Designing a minibinder for segregation and condensation protein B

How can a small helical protein cover greasy side chains while also suiting the charges around them? That is the problem at this site on segregation and condensation protein B from Methanobrevibacter, where leucine, valine and phenylalanine lie among lysines and acidic residues on helices and an adjoining loop.

Target sequence: MRIVTTPMCEEVVMLAGINDYKVNKNPDLEDGDLAILLSESKVEMNSLAIKLNTPSQLFESIKEVSKLKNELSDAEILEFFKNYNLCVKYLENHENSHVKVKVYSNFLKDMVLNIGFEITSKNYDYVIYPDYLADKVKDETSQLVEIPSHTVVSKNPFERIEARYSILEKLI

Starting binder, 63 residues: MSKKKQKEVVAGYQVLKRFFERNGLLTSSVIILLFIFEHYAERGDFDRADIAYRKLKKIYKAA

The predicted pose of the binder on its target:
């Protein structure tokens, strides 16, 4: 099986024990059998779509990709988490932080729910938005909280979660 | 958390860990909570470790 992945997913593919793959932002440009990519992406090639926004999504995505070769145990996957304090903290969903938020973008919704924030359209404490939508939030009256996008964050998915969650956790 | 309470939490944790291991109850949820407890206990954050311990106790009482 010829696997093609993207720069944003490459670390997951490697951690899952897959050694023979190609990397291309546009997997359809490669002569491959299976693309491993983020769930928001569209390709013609047969694909395995993954989510890397929350620690539990990262855990499950490593496990699912590892099934393509030699499925990793839970303990083996958790070993990758040991140096990432916020990734470990939020491997379980947290509830009732008493923080109310309005969220611009679907990828951020998973993260704020995992931390225990309440998503609401009224009486929210903060507006959570990705950096590329800064112009969309200009008229908001509540405190703005900007979350870095893919182009500003590490290719390491653990570091991406750490960076984004460190911003969100300050609001608790 | 006092040193006395820390020792009580760690001792209680070890009892629960042994229970789950011996009874074949190592689900992914249990394994994740064991990992979280040890992660924080190793770093001296016994308040956060205790949260994981209380969640493990809840699972134990339901078993």
């Amino acid at each position: 099986m010829r696997i093609v992945t993207t720069p944003m997913c490459e670390e997951v593919v490697m951690l899952a024990g897959i050694n023979d793959y190609k990397v291309n932002k546009n997997p359809d440009l490669e002569d491959g059998d299976l693309a491993i990519l983020l769930s928001e992406s569209k390709v013609e090639m047969n694909s395995l779509a993954i989510k890397l926004n929350t620690p539990s999504q990262l855990f499950e995505s490593i496990k699912e990709v590892s099934k393509l070769k030699n499925e990793l145990s839970d303990a083996e996957i958790l070993e990758f988490f040991k140096n990432y304090n916020l990734c470990v903290k939020y491997l379980e969903n947290h509830e009732n932080s008493h923080v109310k938020v309005k969220v611009y973008s679907n990828f951020l919704k998973d993260m704020v729910l995992n931390i225990g924030f309440e998503i609401t359209s009224k009486n929210y404490d903060y507006v959570i938005y990705p950096d590329y939508l800064a112009d969309k939030v200009k008229d908001e009256t509540s405190q703005l909280v900007e979350i870095p996008s893919h182009t500003v964050v590490s290719k390491n998915p653990f570091e991406r979660i750490e960076a984004r969650y460190s911003i969100l956790e300050k609001l608790i | 958390m006092s040193k006395k309470k820390q020792k009580e939490v760690v001792a209680g944790y070890q009892v629960l860990k042994r229970f789950f291991e011996r009874n074949g109850l190592l689900t992914s949820s249990v394994i994740i909570l064991l990992f979280i407890f040890e992660h924080y206990a190793e770093r001296g954050d016994f308040d956060r470790a205790d949260i994981a311990y209380r969640k493990l106790k809840k699972i134990y009482k339901a078993a």

All structures here are computed rather than measured, so read every effect on binding as a prediction. Each variant is made from, and compared with, the best design so far, called the parent. Substitutions are always in the binder.

1. Q: What does K55H, in the binder's third helix, do? A: It brings a large predicted loss. Binder Lys55 only grazes target Glu92 and Asn93, yet with histidine the binder has no reliable modelled placement. Losing a long, positive side chain near an acidic residue may matter, but such faint contacts do not explain the size of the effect.

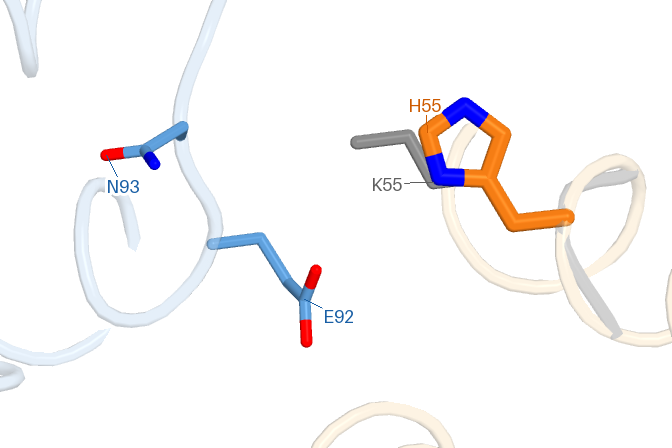
K55H is laid onto the parent's pose near target Glu92 and Asn93, with the old side chain gray, the new one orange and target residues blue. In every panel, a dashed line is a polar contact in that particular model; the discussion ignores those that don't recur across predictions.

2. Q: How do L33H and Y40E fare together in the second helix? A: Predicted binding is about unchanged, and the parent stays. Binder His33 forms a hydrogen bond to target Glu92, which leucine only brushed, while binder Glu40 gives up most of tyrosine's contact with target Lys89. Binder Arg43 also trades its bond to the backbone of target Lys82 for contact with target Asn85. These effects may offset one another.

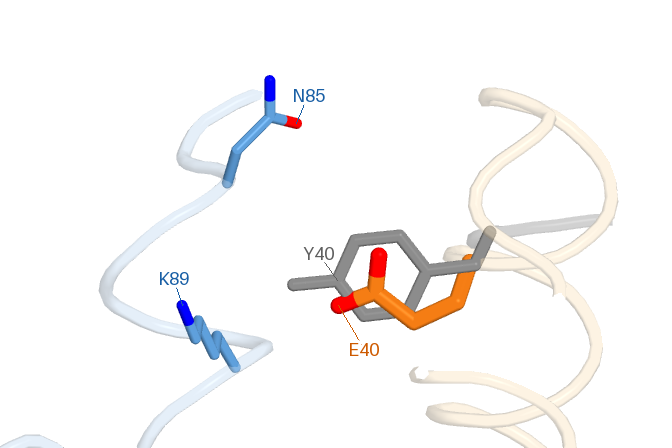
Y40E is shown beside target Asn85 and Lys89.

3. Q: What if the second helix takes F35Q and I36K? A: The predicted loss is large. In the parent, Phe35 nestles among target Leu78, Phe81, Lys82, Val88 and Leu91, while binder Ile36 lightly meets target Val88, Leu91 and Glu92. The variant cannot be placed with confidence. Polar side chains probably suit this mostly nonpolar patch poorly, though the two substitutions cannot be judged separately.

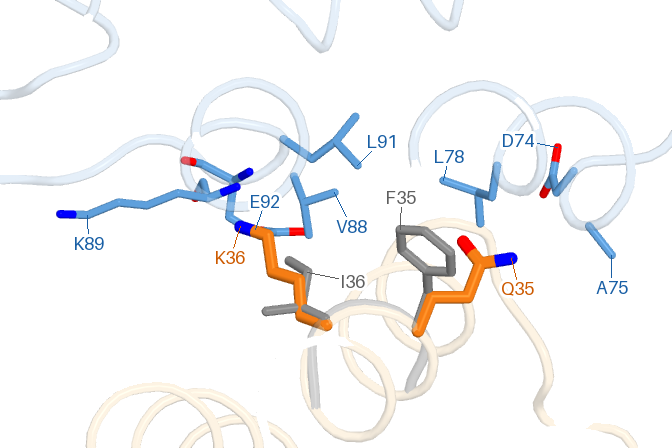
F35Q and I36K are overlaid on the parent's pose near target Leu78, Val88, Leu91 and Glu92.

4. Q: And F35Y alone, which adds a hydroxyl to the ring? A: A large predicted loss follows. Binder Phe35's packing gives way to an uncertain docking arrangement. The hydroxyl may crowd the patch or be buried without a hydrogen-bond partner.

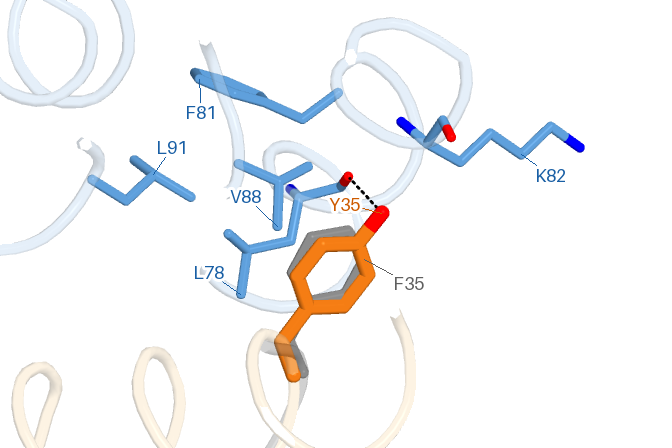
F35Y appears among target Leu78, Phe81, Lys82, Val88 and Leu91.

5. Q: What comes of Y40N, farther along the same helix? A: This is also a large predicted loss. Binder Tyr40 rests against target Lys89, and with asparagine no dependable complex emerges. A short amide probably cannot cover lysine's hydrocarbon stem as a ring does. That is only a partial explanation, since glutamate is tolerated here alongside L33H.

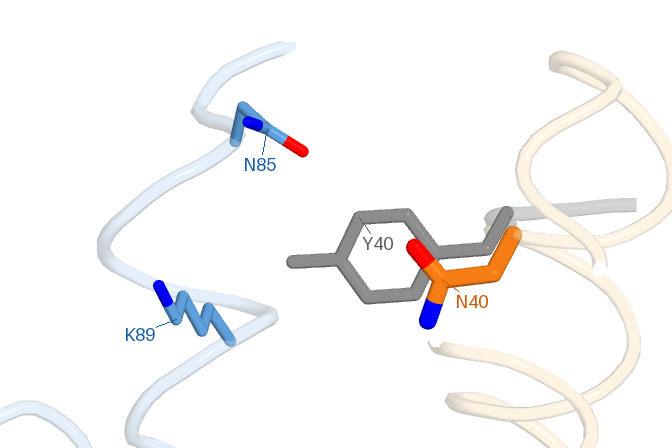
Y40N is drawn with target Asn85 and Lys89.

6. Q: How does the second helix respond to F35E with R43Y? A: The pair produces a large predicted loss. It removes both the binder's Phe35 ring and the arginine that bonds to the backbone of target Lys82, leaving the binding geometry unresolved. Burying a carboxylate is a plausible cost, but tyrosine may contribute too.

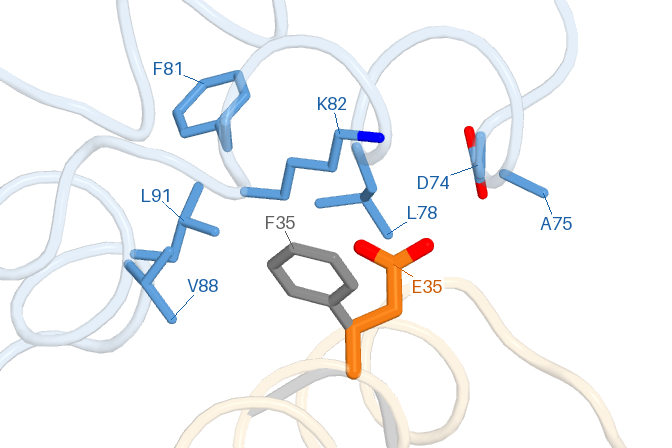
F35E is laid onto the parent's pose near target Leu78, Phe81, Lys82, Val88 and Leu91.

7. Q: What happens with H39I, also in the second helix? A: Predicted binding holds about level, so the parent is retained. Binder His39 hydrogen-bonds to target Asn85 and touches target Val88, whereas isoleucine leans on target Lys82. Binder Arg43 picks up a bond to that asparagine, perhaps compensating, while binder Tyr40 loses its packing against target Lys89.

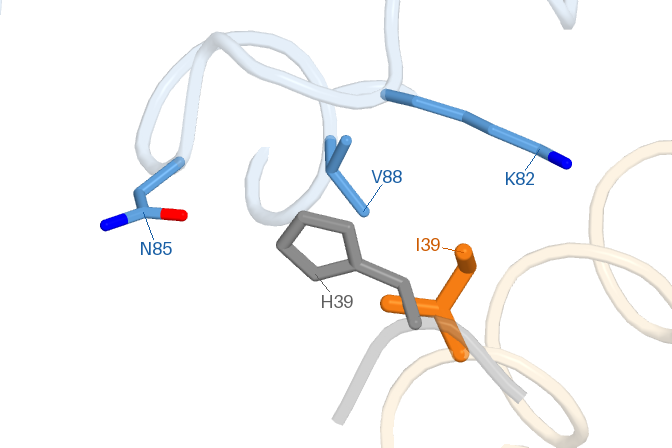
H39I is shown with target Lys82, Asn85 and Val88.

8. Q: What is the effect of R48Q in the third helix? A: It gives a large predicted gain and becomes the parent. Binder Arg48 holds a positive charge close to target Lys89. Neutral glutamine lies against that lysine instead, and binder Ile36 settles against target Glu92. Relief of charge repulsion is the likely reason.

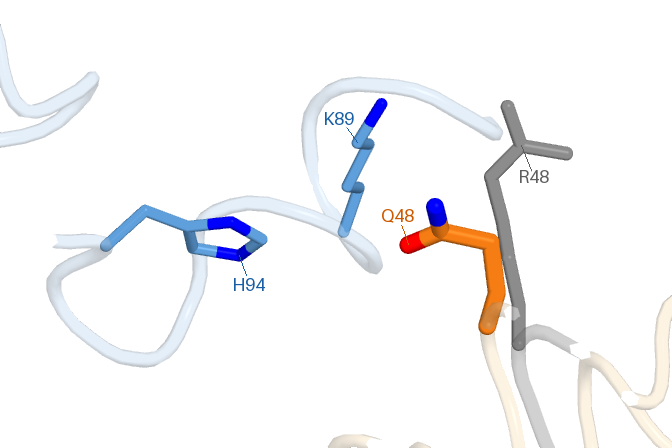
R48Q appears beside target Lys89 and His94.

9. Q: On this parent, what do F35V and K55Q do? A: Together they cause a large predicted loss. Valine is much smaller than the ring it replaces, and binder Lys55, which now bonds to the backbone of target Asn93, is gone too. No trustworthy placement remains, and either substitution could be responsible.

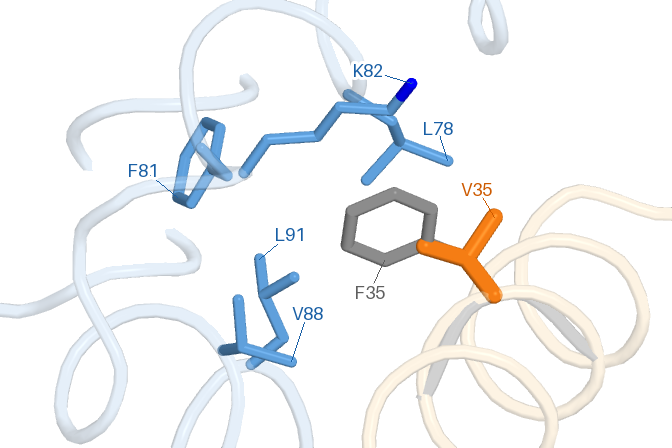
F35V is overlaid on the parent's pose among target Leu78, Phe81, Lys82, Val88 and Leu91.

10. Q: How does F35L fare by itself? A: Again the predicted loss is large. Leucine keeps binder position 35 nonpolar, but the complex is no longer modelled with confidence. Taken with the tyrosine result, this suggests that the patch around target Phe81 needs phenylalanine's size and flat shape as well as its greasiness.

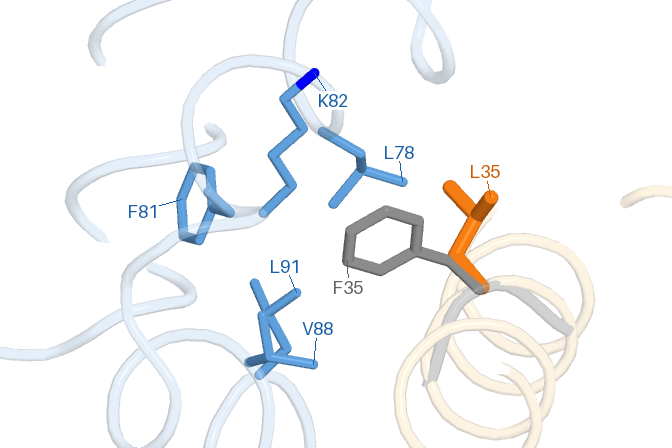
F35L is drawn with target Leu78, Phe81, Lys82, Val88 and Leu91.

11. Q: What about S28N, near the start of the second helix? A: The result is a large predicted loss. Binder Ser28 hydrogen-bonds to target Asp74, while asparagine only skims that residue and target Lys63. Binder Ile32 also loses its packing against target Leu78. A short hydroxyl side chain seems to fit this spacing better than a longer amide.

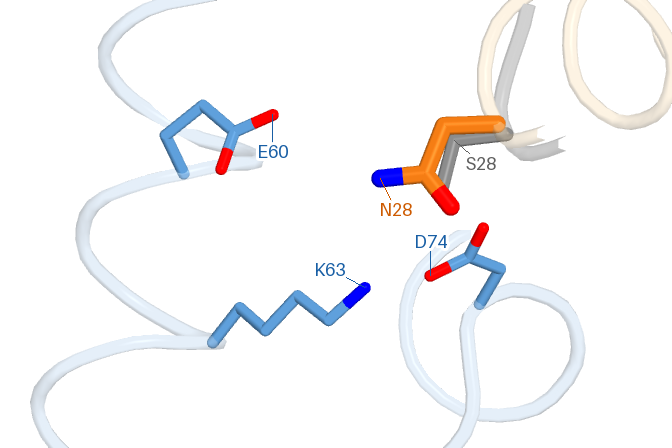
S28N is shown near target Glu60, Lys63 and Asp74.

12. Q: What does Y40N do now that the parent carries Gln48? A: It gives a predicted loss, milder than before. Binder Tyr40 here bonds to the backbone of target Asn85 and lies along target Lys89, whereas asparagine makes no lasting contact. Binder Ile36 gains contact with target Leu91, and binder Arg43 shifts from the backbone of target Lys82 to target Asn85, apparently without making up the difference.

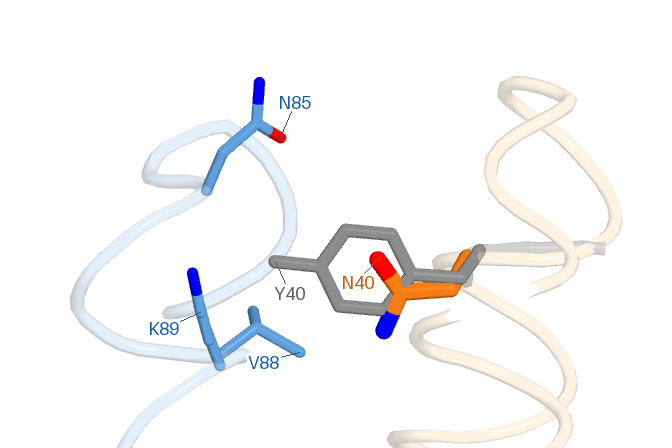
Y40N appears with target Asn85, Val88 and Lys89.

13. Q: What follows from R43Q, late in the second helix? A: The prediction is essentially unchanged, and the substitution is not carried forward. Arginine's hydrogen bond to the backbone of target Lys82 is replaced by one from glutamine to target Asn85. One polar link appears able to stand in for the other.

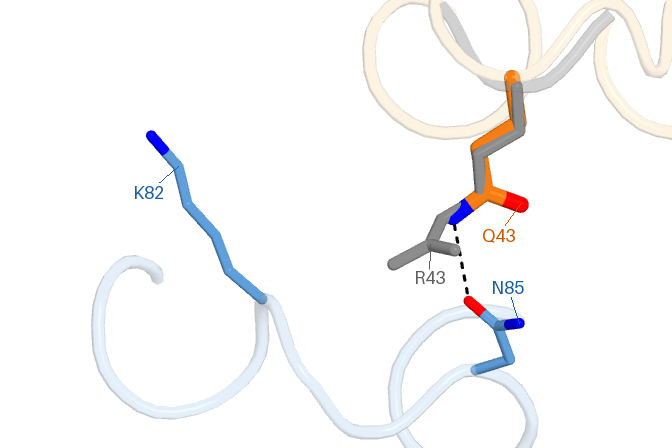
R43Q is drawn beside target Lys82 and Asn85.

14. Q: How do the neighboring substitutions S28T and S29R fare? A: They yield a predicted gain, and both pass into the new parent. Binder Thr28 keeps the hydrogen bond to target Asp74 and adds packing against it and target Phe59. Binder Arg29 forms a salt bridge with target Glu92, which serine scarcely reached, and binder Lys55 now pairs with the same glutamate. Both packing and charge pairing may help, but neither substitution is tested alone.

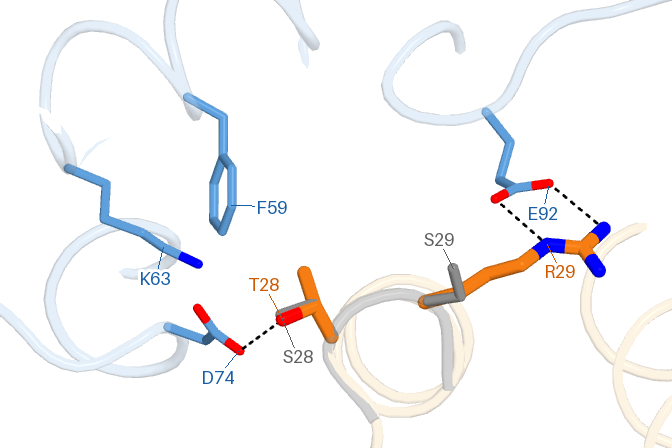
S28T and S29R are shown with target Phe59, Lys63, Asp74 and Glu92.

15. Q: What happens when I31Y joins R43N in the second helix? A: A predicted loss results. Binder Ile31 touches target Asp74, and tyrosine extends that contact to target Ala75 and Leu78. Binder Asn43, however, loses arginine's bond to the backbone of target Lys82 and hardly reaches target Asn85. The missing bond may outweigh the added packing, or the tyrosine may itself fit poorly.

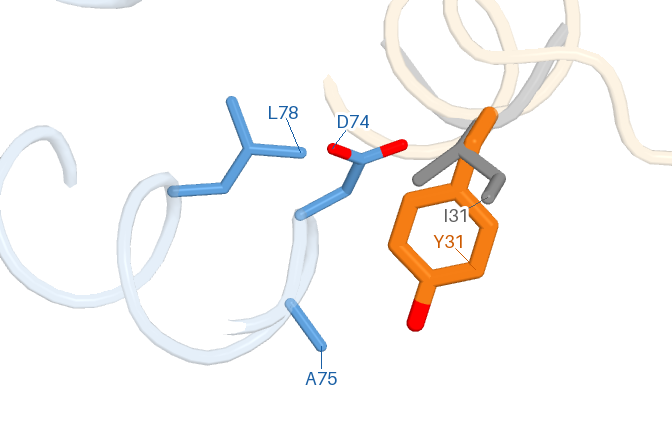
I31Y appears near target Asp74, Ala75 and Leu78.

16. Q: What does I36A do in the middle of that helix? A: It leads to a predicted loss. Binder Ile36 sits against target Val88 and Glu92, while alanine only brushes the valine. Binder His39 and Tyr40 gain contacts nearby, but these seem not to replace the lost nonpolar bulk.

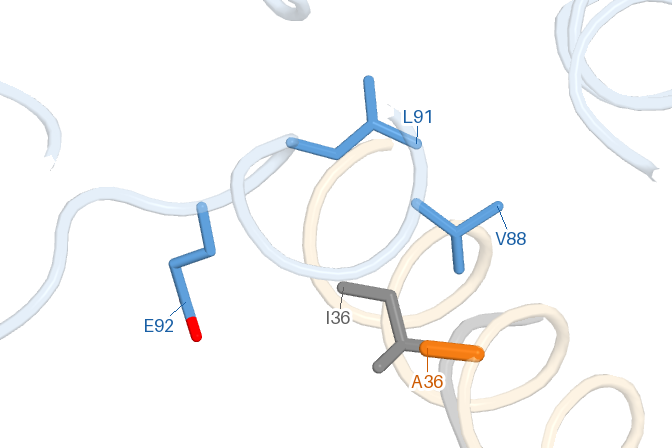
I36A is drawn with target Val88, Leu91 and Glu92.

17. Q: What comes of Y40F, which removes the ring's hydroxyl? A: This brings a predicted gain and is kept. Tyrosine's bond to the backbone of target Asn85 disappears, but binder Phe40 covers target Val88 as well as Lys89, and binder His39 gains contact with target Lys82. Without the hydroxyl, the ring may be freer to settle on nonpolar surface.

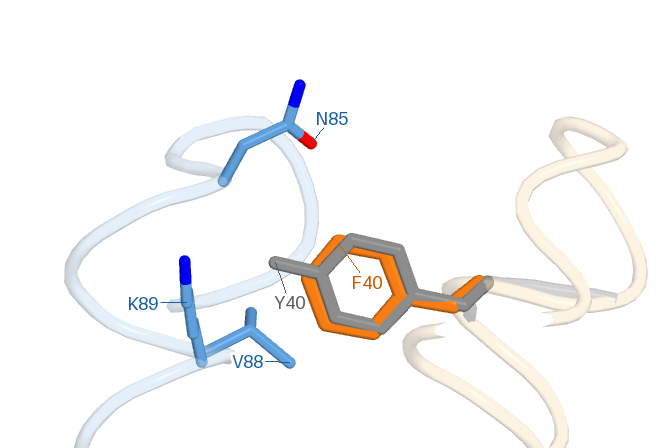
Y40F is shown beside target Asn85, Val88 and Lys89.

The best design overall carries S28T, S29R, Y40F and R48Q. It shows a large predicted gain over the start, and its interface is modelled with confidence.

Final binder: MSKKKQKEVVAGYQVLKRFFERNGLLTTRVIILLFIFEHFAERGDFDQADIAYRKLKKIYKAA

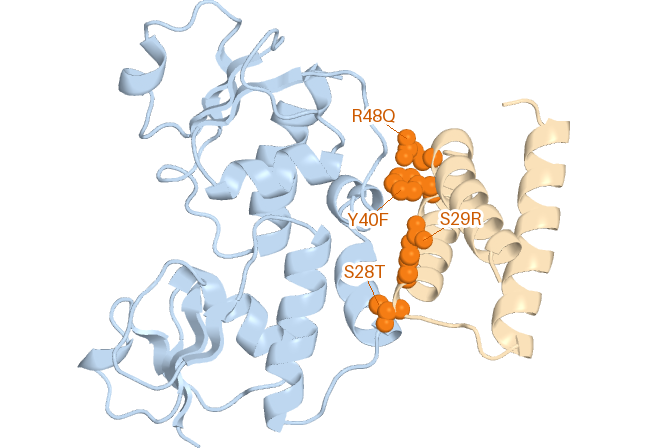
The whole final complex shows the target in pale blue, the binder in pale orange and the side chains that differ from the start as orange spheres.

The predictions favor a binder whose second helix presents a nonpolar face centered on Phe35, against target Leu78, Phe81, Lys82 and Val88. Binder Ile32, Ile36 and Phe40 extend that face. Around it, they favor a short hydroxyl side chain at binder position 28 for target Asp74, positive side chains at binder positions 29 and 55 for target Glu92, and neutral glutamine at binder position 48 beside target Lys89. The support for Thr28 and Arg29 in the binder comes only as a pair. Binder positions 39 and 43 are more forgiving, accepting isoleucine and glutamine respectively.

The predictions argue against replacing binder Phe35, even with tyrosine or leucine. They also disfavor alanine at binder position 36, asparagine at 28 or 40, histidine at 55, and a positive charge facing target Lys89.